Minibinder variants against an IS200-family transposase

The target was an IS200-family transposase protein from the Terrabacteria group.

Target sequence: MKSYMKYKSNNNVVYSCKYHVVWCPKYRRNVLVDGVDERLKSILLEVANGVKAEIIELEVMPDHVHLLVEVDPQFGINKLVRHLKGVSSRILRKEFPWLKSRIPSLWTNSYFVSTVGGTTLDVVKQYIENQKGV

Starting minibinder sequence: PSSESVQVQGMTLIAKIAAIIEDEGDPKELERLKRQLLEKMKKGWKQLTDKQVDELIAMIRQIGLDEHAKILKKLQEKKRKEQQ

The predicted pose of the binder on its target:
Amino acid sequence: MKSYMKYKSNNNVVYSCKYHVVWCPKYRRNVLVDGVDERLKSILLEVANGVKAEIIELEVMPDHVHLLVEVDPQFGINKLVRHLKGVSSRILRKEFPWLKSRIPSLWTNSYFVSTVGGTTLDVVKQYIENQKGV
Amino acid sequence: PSSESVQVQGMTLIAKIAAIIEDEGDPKELERLKRQLLEKMKKGWKQLTDKQVDELIAMIRQIGLDEHAKILKKLQEKKRKEQQ
Repeated sequence: MKSYMKYKSNNNVVYSCKYHVVWCPKYRRNVLVDGVDERLKSILLEVANGVKAEIIELEVMPDHVHLLVEVDPQFGINKLVRHLKGVSSRILRKEFPWLKSRIPSLWTNSYFVSTVGGTTLDVVKQYIENQKGV
Repeated sequence: PSSESVQVQGMTLIAKIAAIIEDEGDPKELERLKRQLLEKMKKGWKQLTDKQVDELIAMIRQIGLDEHAKILKKLQEKKRKEQQ
């Protein structure tokens, strides 16, 4: 697969490539609970750091994930999200075997990305607080 | 509400709808989320930038909600005419 990053391989590109990403568990099941949520956060932070992506905000709800992230355009947001979902699915299904009996894979195939020129932590946090019902 | 708040809520609803469609989930839940998406778009469309509207339309079309996409496109065109 060719990436637009090969086209922009000069080392002096200055960029602010911030993305808001949302995705759900398979069937939109409420499975990101009971330790899965906390473990998912740690996995995503570790994996992102390993590929030079900066997680700015990460919130895990029982049925969806919000990620605000900055990533090297040579790596790219699509590759990052696929990597995060793939690694987290393998680890979490191993560590929480009940996930294997409930769903054939942790995540639905789709995910949604918006480029964010001005989204703040407060906007994302307010949305999450309104969804928690607390 | 800010344009970012409306966009985030729209995107979240789209993601939840997509999951139910892709995985053939509960049709009552699907219809509820479709109504919520439509309500959010009708109440918040003026807050959205043209870029945000274009992104939402693309996502909505990608998950097969052509009627929602048409409504949002008409609202965008209405906004442009009111600004002329």

All structures and effects on binding described here were computed, not measured, and may be mistaken.

The first variant, Lys16Leu/Asp23Lys, was expected to be a much weaker binder than the starting design. In the binder's first helix, Lys16 had formed a salt bridge with target Asp63, while Asp23 had paired with target Lys26 and hydrogen-bonded to target Thr108 and the Tyr27 backbone. The variant could not be placed reliably on the target. Removing both charge pairs and bringing a positive charge near target Lys26 offered a likely explanation.

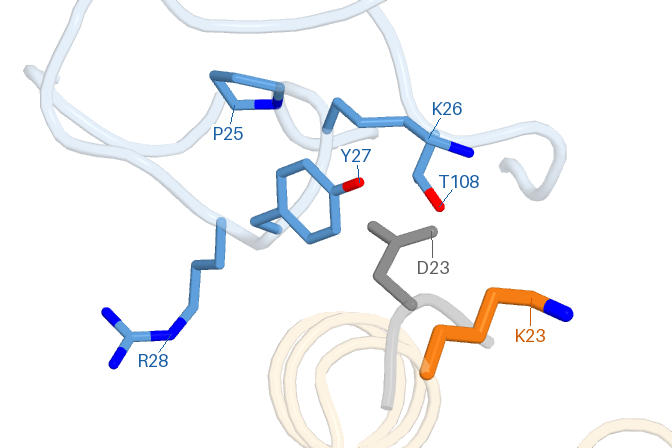
Asp23Lys is overlaid on the earlier pose near target Lys26, Tyr27 and Thr108, with the old side chain gray, the new one orange and target residues blue. Here and below, any dashes link polar atoms that lie close in one sampled model; the text follows the consensus of the predictions, so the two can differ.

With Ala19Leu/Glu55Ala, predicted binding was greatly reduced. Binder Ala19, in the first helix, had nestled against target Cys24, Arg28 and Thr108, and Glu55, in the third, had hydrogen-bonded to target Ser114 and Thr115. No dependable binding mode emerged. Leucine may have been too bulky, and an alanine side chain could not supply those hydrogen bonds.

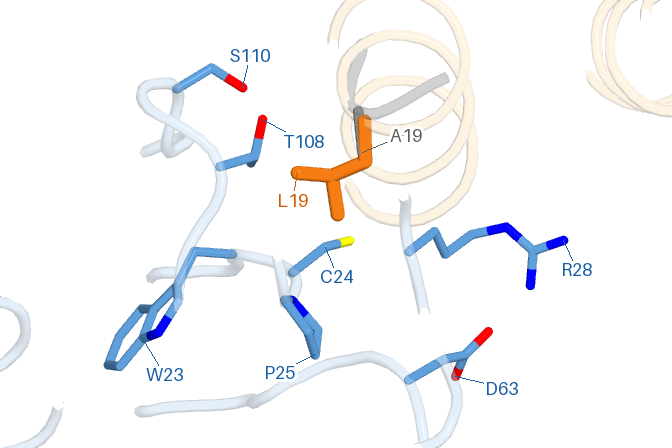
Ala19Leu is overlaid on the earlier pose among target Cys24, Arg28 and Thr108.

Glu22Asp/Asp23Ile was expected to reduce affinity sharply. Binder Glu22 had reached from the first helix to hydrogen-bond with the target loop of Thr108, Asn109 and Ser110. The new arrangement was uncertain, but aspartate offered the same charge with less reach, and isoleucine could replace neither the salt bridge nor the hydrogen bonds of binder Asp23. Either loss could have mattered.

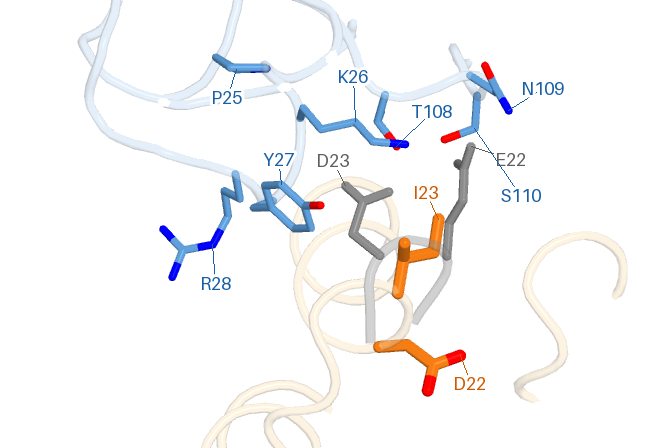
Glu22Asp/Asp23Ile is shown on the earlier pose beside target Lys26, Tyr27, Thr108, Asn109 and Ser110.

Ala15Glu/Glu22Tyr made predicted binding far weaker. Binder Ala15, in the first helix, had faced the hydrophobic target residues Val22 and Phe112, a costly place to bury a charge. Tyrosine at binder position 22 would probably also have disrupted the hydrogen bonds to the target loop. Without a trustworthy model of this complex, both explanations remained inferences.

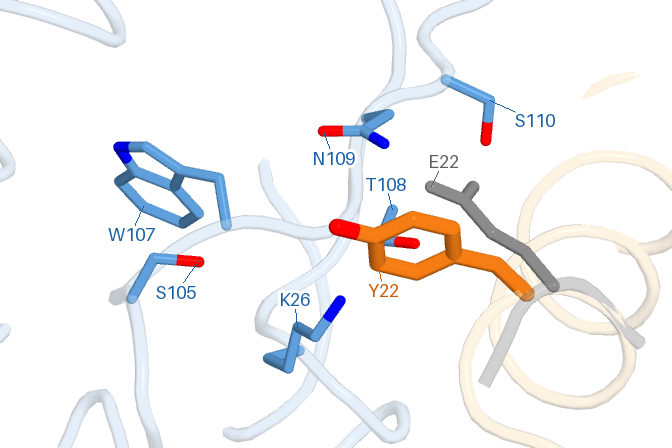
Glu22Tyr is superimposed on the earlier pose near target Thr108, Asn109 and Ser110.

The Ala18Met/Ala19Leu variant was expected to be a far weaker binder. In the first helix, binder Ala18 had rested on target Phe112, and Ala19 on target Cys24, Arg28 and Thr108. The variant had no well-defined position on the target. Although both swaps kept the surface nonpolar, their bulk may have prevented the close approach that alanine allowed.

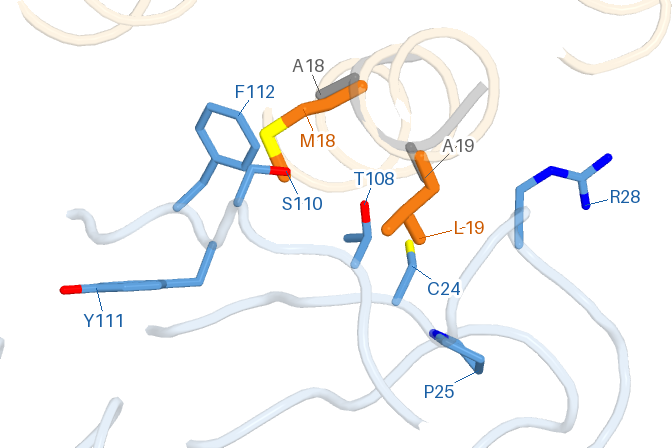
Ala18Met/Ala19Leu is laid onto the earlier pose with target Cys24, Arg28, Thr108 and Phe112.

For Lys51His, predicted binding was improved. Binder Lys51, in the third helix, had hydrogen-bonded to target Thr115, whereas histidine only grazed that residue. The swap replaced a long, flexible cation with a shorter, mostly neutral ring, but the contacts did not explain the gain. This variant became the incumbent, and His51 was carried forward.

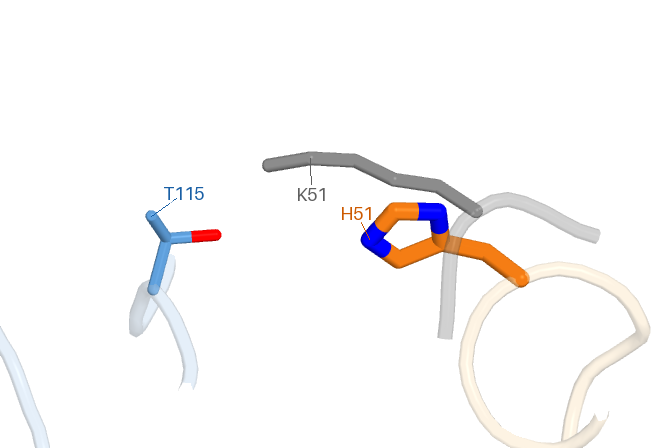
Lys51His is shown beside target Thr115.

Ala15Leu was expected to reduce affinity relative to the new incumbent. Leucine kept alanine's contacts with target Val22 and Phe112 and added Trp23 and Cys24. Farther along the helix, binder Ile20 met target Arg28 and binder Glu22 gained a salt bridge to target Lys26. However, Glu22 lost its hydrogen bonds to target Thr108 and the Ser110 backbone, and binder Ala19 lost contact with Thr108. The larger side chain may have altered how the helix sat, offsetting the added packing.

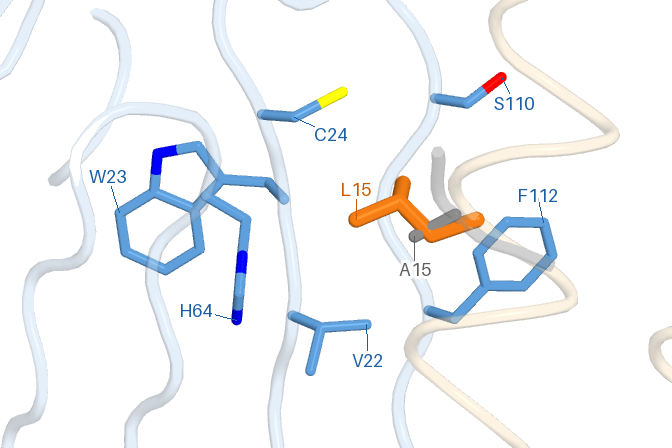
Ala15Leu is shown among target Val22, Trp23, Cys24 and Phe112.

Ala19His left predicted binding much weaker. In the incumbent, the alanine methyl group had fitted against target Arg28 and Thr108; with histidine there, no reliable complex was obtained. This single swap suggested that the space beside the target loops was too tight for a ring.

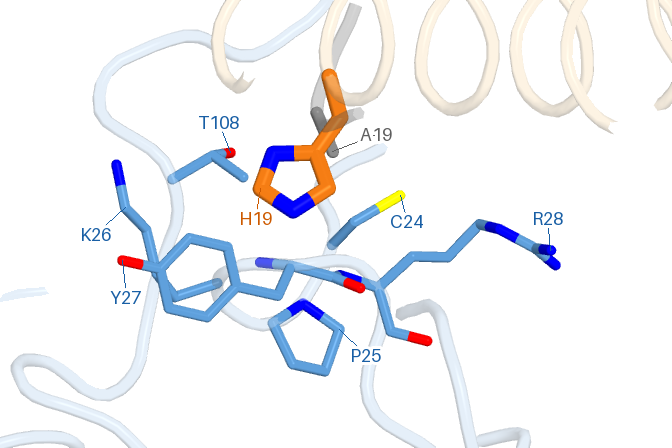
Ala19His is shown near target Cys24, Arg28 and Thr108.

With Ser2Leu, predicted binding was essentially unchanged. Binder Ser2, in the N-terminal loop, had made no lasting contact. Leucine lay against target Glu57, Glu59, His66 and Leu68, and its backbone hydrogen-bonded to Glu59. Meanwhile, binder Glu22 exchanged its hydrogen bonds to target Thr108 and the Ser110 backbone for packing against Thr108 and a salt bridge to Lys26, and binder Ala19 left Thr108. Gains and losses may have cancelled, and the swap was not kept.

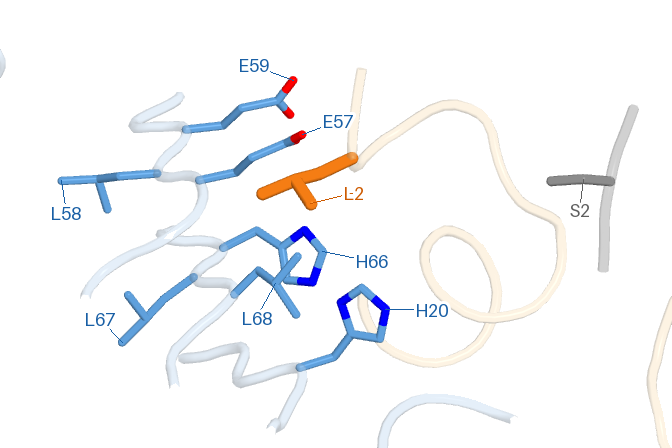
Ser2Leu is shown near target Glu57, Glu59, His66 and Leu68, with the old binder laid onto the new pose.

Glu22Lys/His51Glu was expected to give a weaker binder. Binder Lys22 still touched target Asn109 but made none of glutamate's hydrogen bonds to that loop, plausibly because lysine could only donate where glutamate had accepted. Binder Glu51 brushed target Gly118 instead of Thr115. The cost could not be divided between the two swaps.

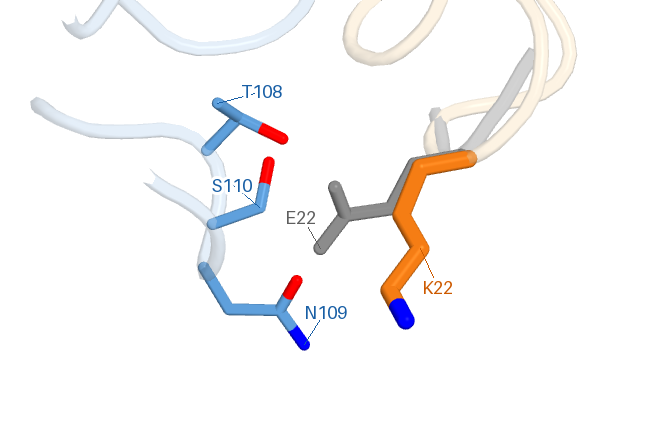
Glu22Lys is shown against target Thr108, Asn109 and Ser110.

For Ser2Leu/Met59Ile, predicted binding was reduced by a wide margin. Ile59, in the binder's third helix, still contacted target Phe112 as methionine had, but the binder shifted. Its Leu2 touched target Glu57 and His66 and its Ser3 backbone bonded to target Glu59, while target Thr108 lost its packing with binder Ala19 and its hydrogen bonds to Glu22 and Asp23. Since Ser2Leu alone had been neutral, suspicion fell on Met59Ile or the combination. Branched isoleucine may have fitted less readily than flexible methionine.

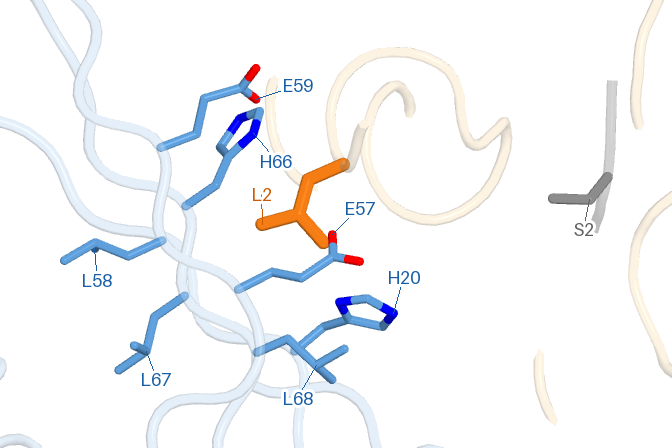
Ser2Leu is shown beside target Glu57 and His66, with the old binder superimposed on the new pose.

Ile14Val/Ala15Glu was expected to reduce affinity greatly. Both first-helix residues had leaned on target Phe112, with Ala15 also touching target Val22, and the variant found no convincing placement. Valine may have covered less of the aromatic ring. Both variants containing Ala15Glu had now fared very poorly, consistent with a penalty for charge on this hydrophobic patch, although neither isolated that swap.

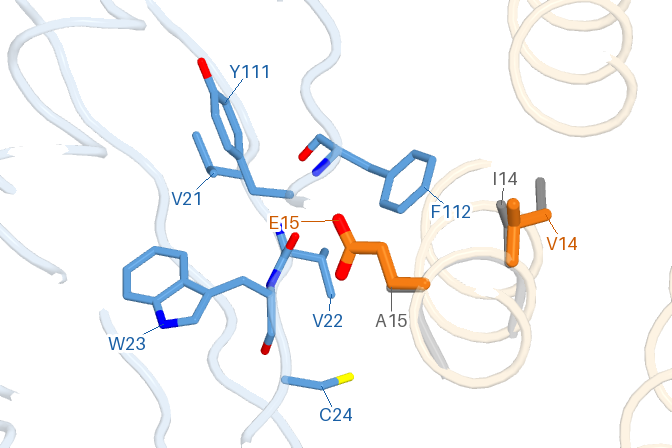
Ile14Val/Ala15Glu is overlaid on the earlier pose near target Val22 and Phe112.

Ala19Leu on its own made predicted binding far weaker. Alanine's fit against target Arg28 and Thr108 gave way to an ill-defined complex. This swap could therefore have accounted for the two earlier losses that included it, though its partners were not thereby shown to be harmless. Leucine and histidine differed in chemistry yet had the same effect, which pointed to size as the constraint.

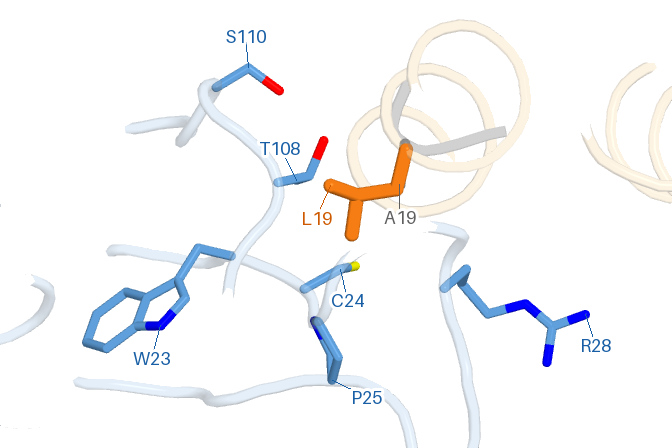
Ala19Leu is shown on the earlier pose beside target Cys24, Pro25, Arg28 and Thr108.

The Thr12Ile/Glu55Asp variant was expected to be a much stronger binder. In the first helix, binder Thr12 had touched target His64; isoleucine retained that contact and reached target Val22, plausibly extending the hydrophobic packing across the target's strands. Binder Asp55 kept glutamate's packing and hydrogen bond with target Ser114. Elsewhere, binder His51 gained a hydrogen bond to the target Thr115 backbone, and binder Ala19 lost contact with target Arg28. Neither swap was tested alone, and both passed into the new incumbent.

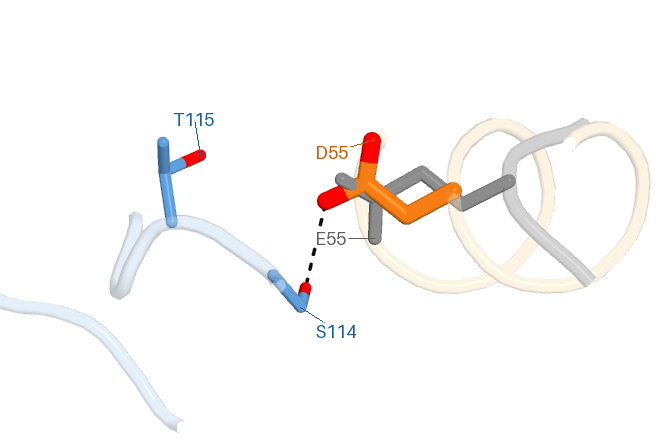
Glu55Asp is shown next to target Ser114 and Thr115.

With His51Thr/Gln52Thr, predicted binding was much weaker. Binder His51 had been hydrogen-bonding to both the side chain and backbone of target Thr115, whereas the shorter threonine lay against target Gly118. Its third-helix neighbor, position 52, went from no stable contact to skimming target Gly117 and Gly118. Binder Glu22 also lost its hydrogen bonds to target Ser110. New contacts from binder Gln7, Ala19 and Glu22 to target Thr115, Arg28 and Lys26, respectively, apparently did not compensate.

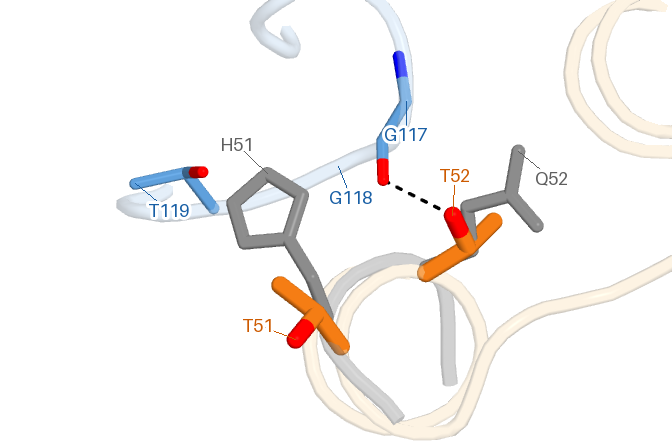
His51Thr/Gln52Thr is shown near target Gly117, Gly118 and Thr119, with the old binder laid onto the new pose.

Glu24Gly/Asp55Glu was expected to enhance affinity. Binder Glu24, in the loop after the first helix, had made no persistent contact, and glycine only lightly touched target Tyr27, though it may have eased the turn. The restored Glu55 held on to target Ser114 and, presumably through its longer reach, added hydrogen bonds to the Thr115 side chain and backbone. Binder His51 lost its bond to that backbone, binder Ala15 lost target Val22, and binder Ala19 regained target Arg28.

This variant became the incumbent with both swaps, their separate contributions unknown. Because it did well without Asp55, it also suggested that Ile12 had driven the earlier large gain.

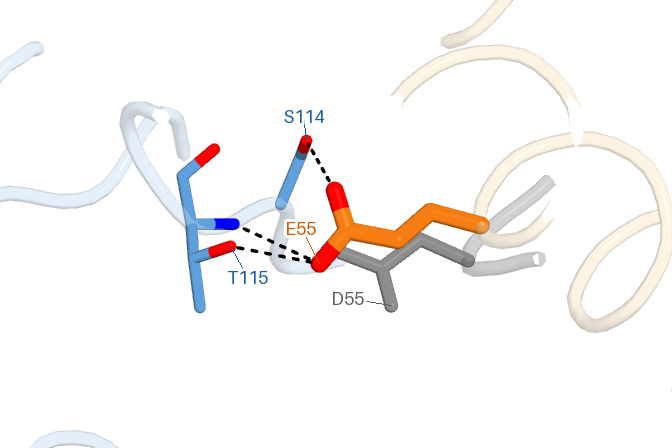
Asp55Glu is shown with target Ser114 and Thr115.

Asp54Ser left predicted binding about the same. Neither side chain at this third-helix position made a sustained contact with the target, which probably explained the tolerance. Binder Lys16 picked up a contact with target His64 to no evident benefit, and the incumbent was retained.

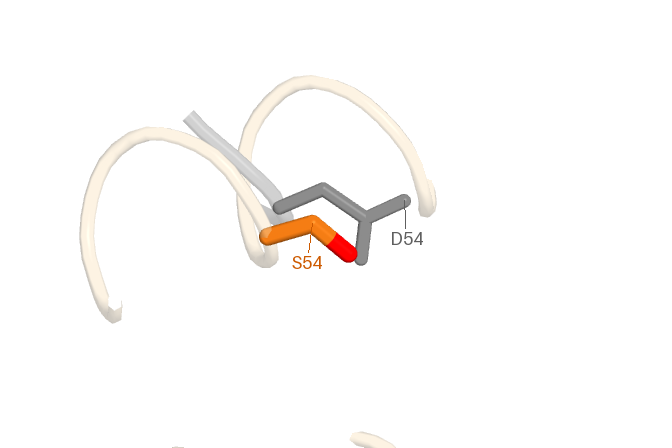
Asp54Ser is shown with no target residue close enough to be drawn.

The best design overall was thus Thr12Ile/Glu24Gly/Lys51His relative to the start. Its interface was modelled with confidence, and it was expected to be a much stronger binder than the starting design.

Final sequence: PSSESVQVQGMILIAKIAAIIEDGGDPKELERLKRQLLEKMKKGWKQLTDHQVDELIAMIRQIGLDEHAKILKKLQEKKRKEQQ

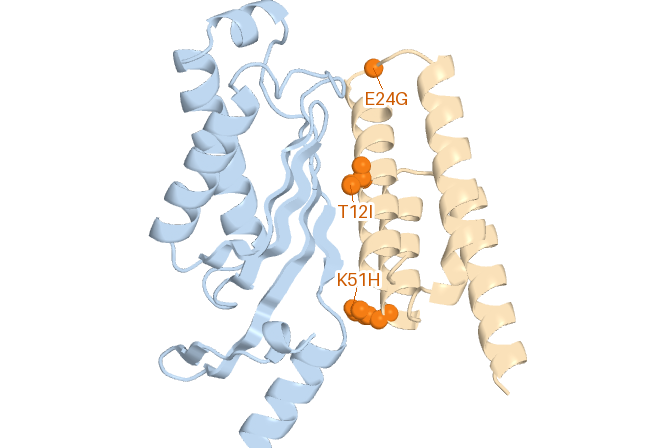
The final complex is shown with the target pale blue, the binder pale orange and the changes Thr12Ile/Glu24Gly/Lys51His marked by orange spheres.

Taken together, the predictions favored a binder whose first helix laid a nonpolar face across the target's strands. Binder Val8, Met11 and Ile12 covered the area around target His20, Val22 and His64, while binder Ile14, Ala15 and Ala18 gathered around target Phe112 with Met59 and Ile63 from the third helix. Isoleucine appeared to suit binder position 12, and methionine was the safer choice at 59. Alanine was preferred at 15 and especially at 19.

Around that core, the predictions favored matched polar partners: binder Lys16 with target Asp63, Glu22 with the target loop from Thr108 to Ser110, Asp23 with target Lys26, Tyr27 and Thr108, and the unvaried Glu29 with target Arg28. Binder Gln7, His51 and Glu55 supplied hydrogen bonds along target Ser114 and Thr115, and glycine was accommodated at binder position 24. The changes to avoid in the binder were added bulk at 15 or 19 and, on the evidence of paired swaps, charge at 15, loss of the native charged side chains at 16, 22 and 23, and threonines at 51 and 52. Extra contacts brought no predicted benefit when they came at the expense of hydrogen bonds to the target loop from Thr108 to Ser110.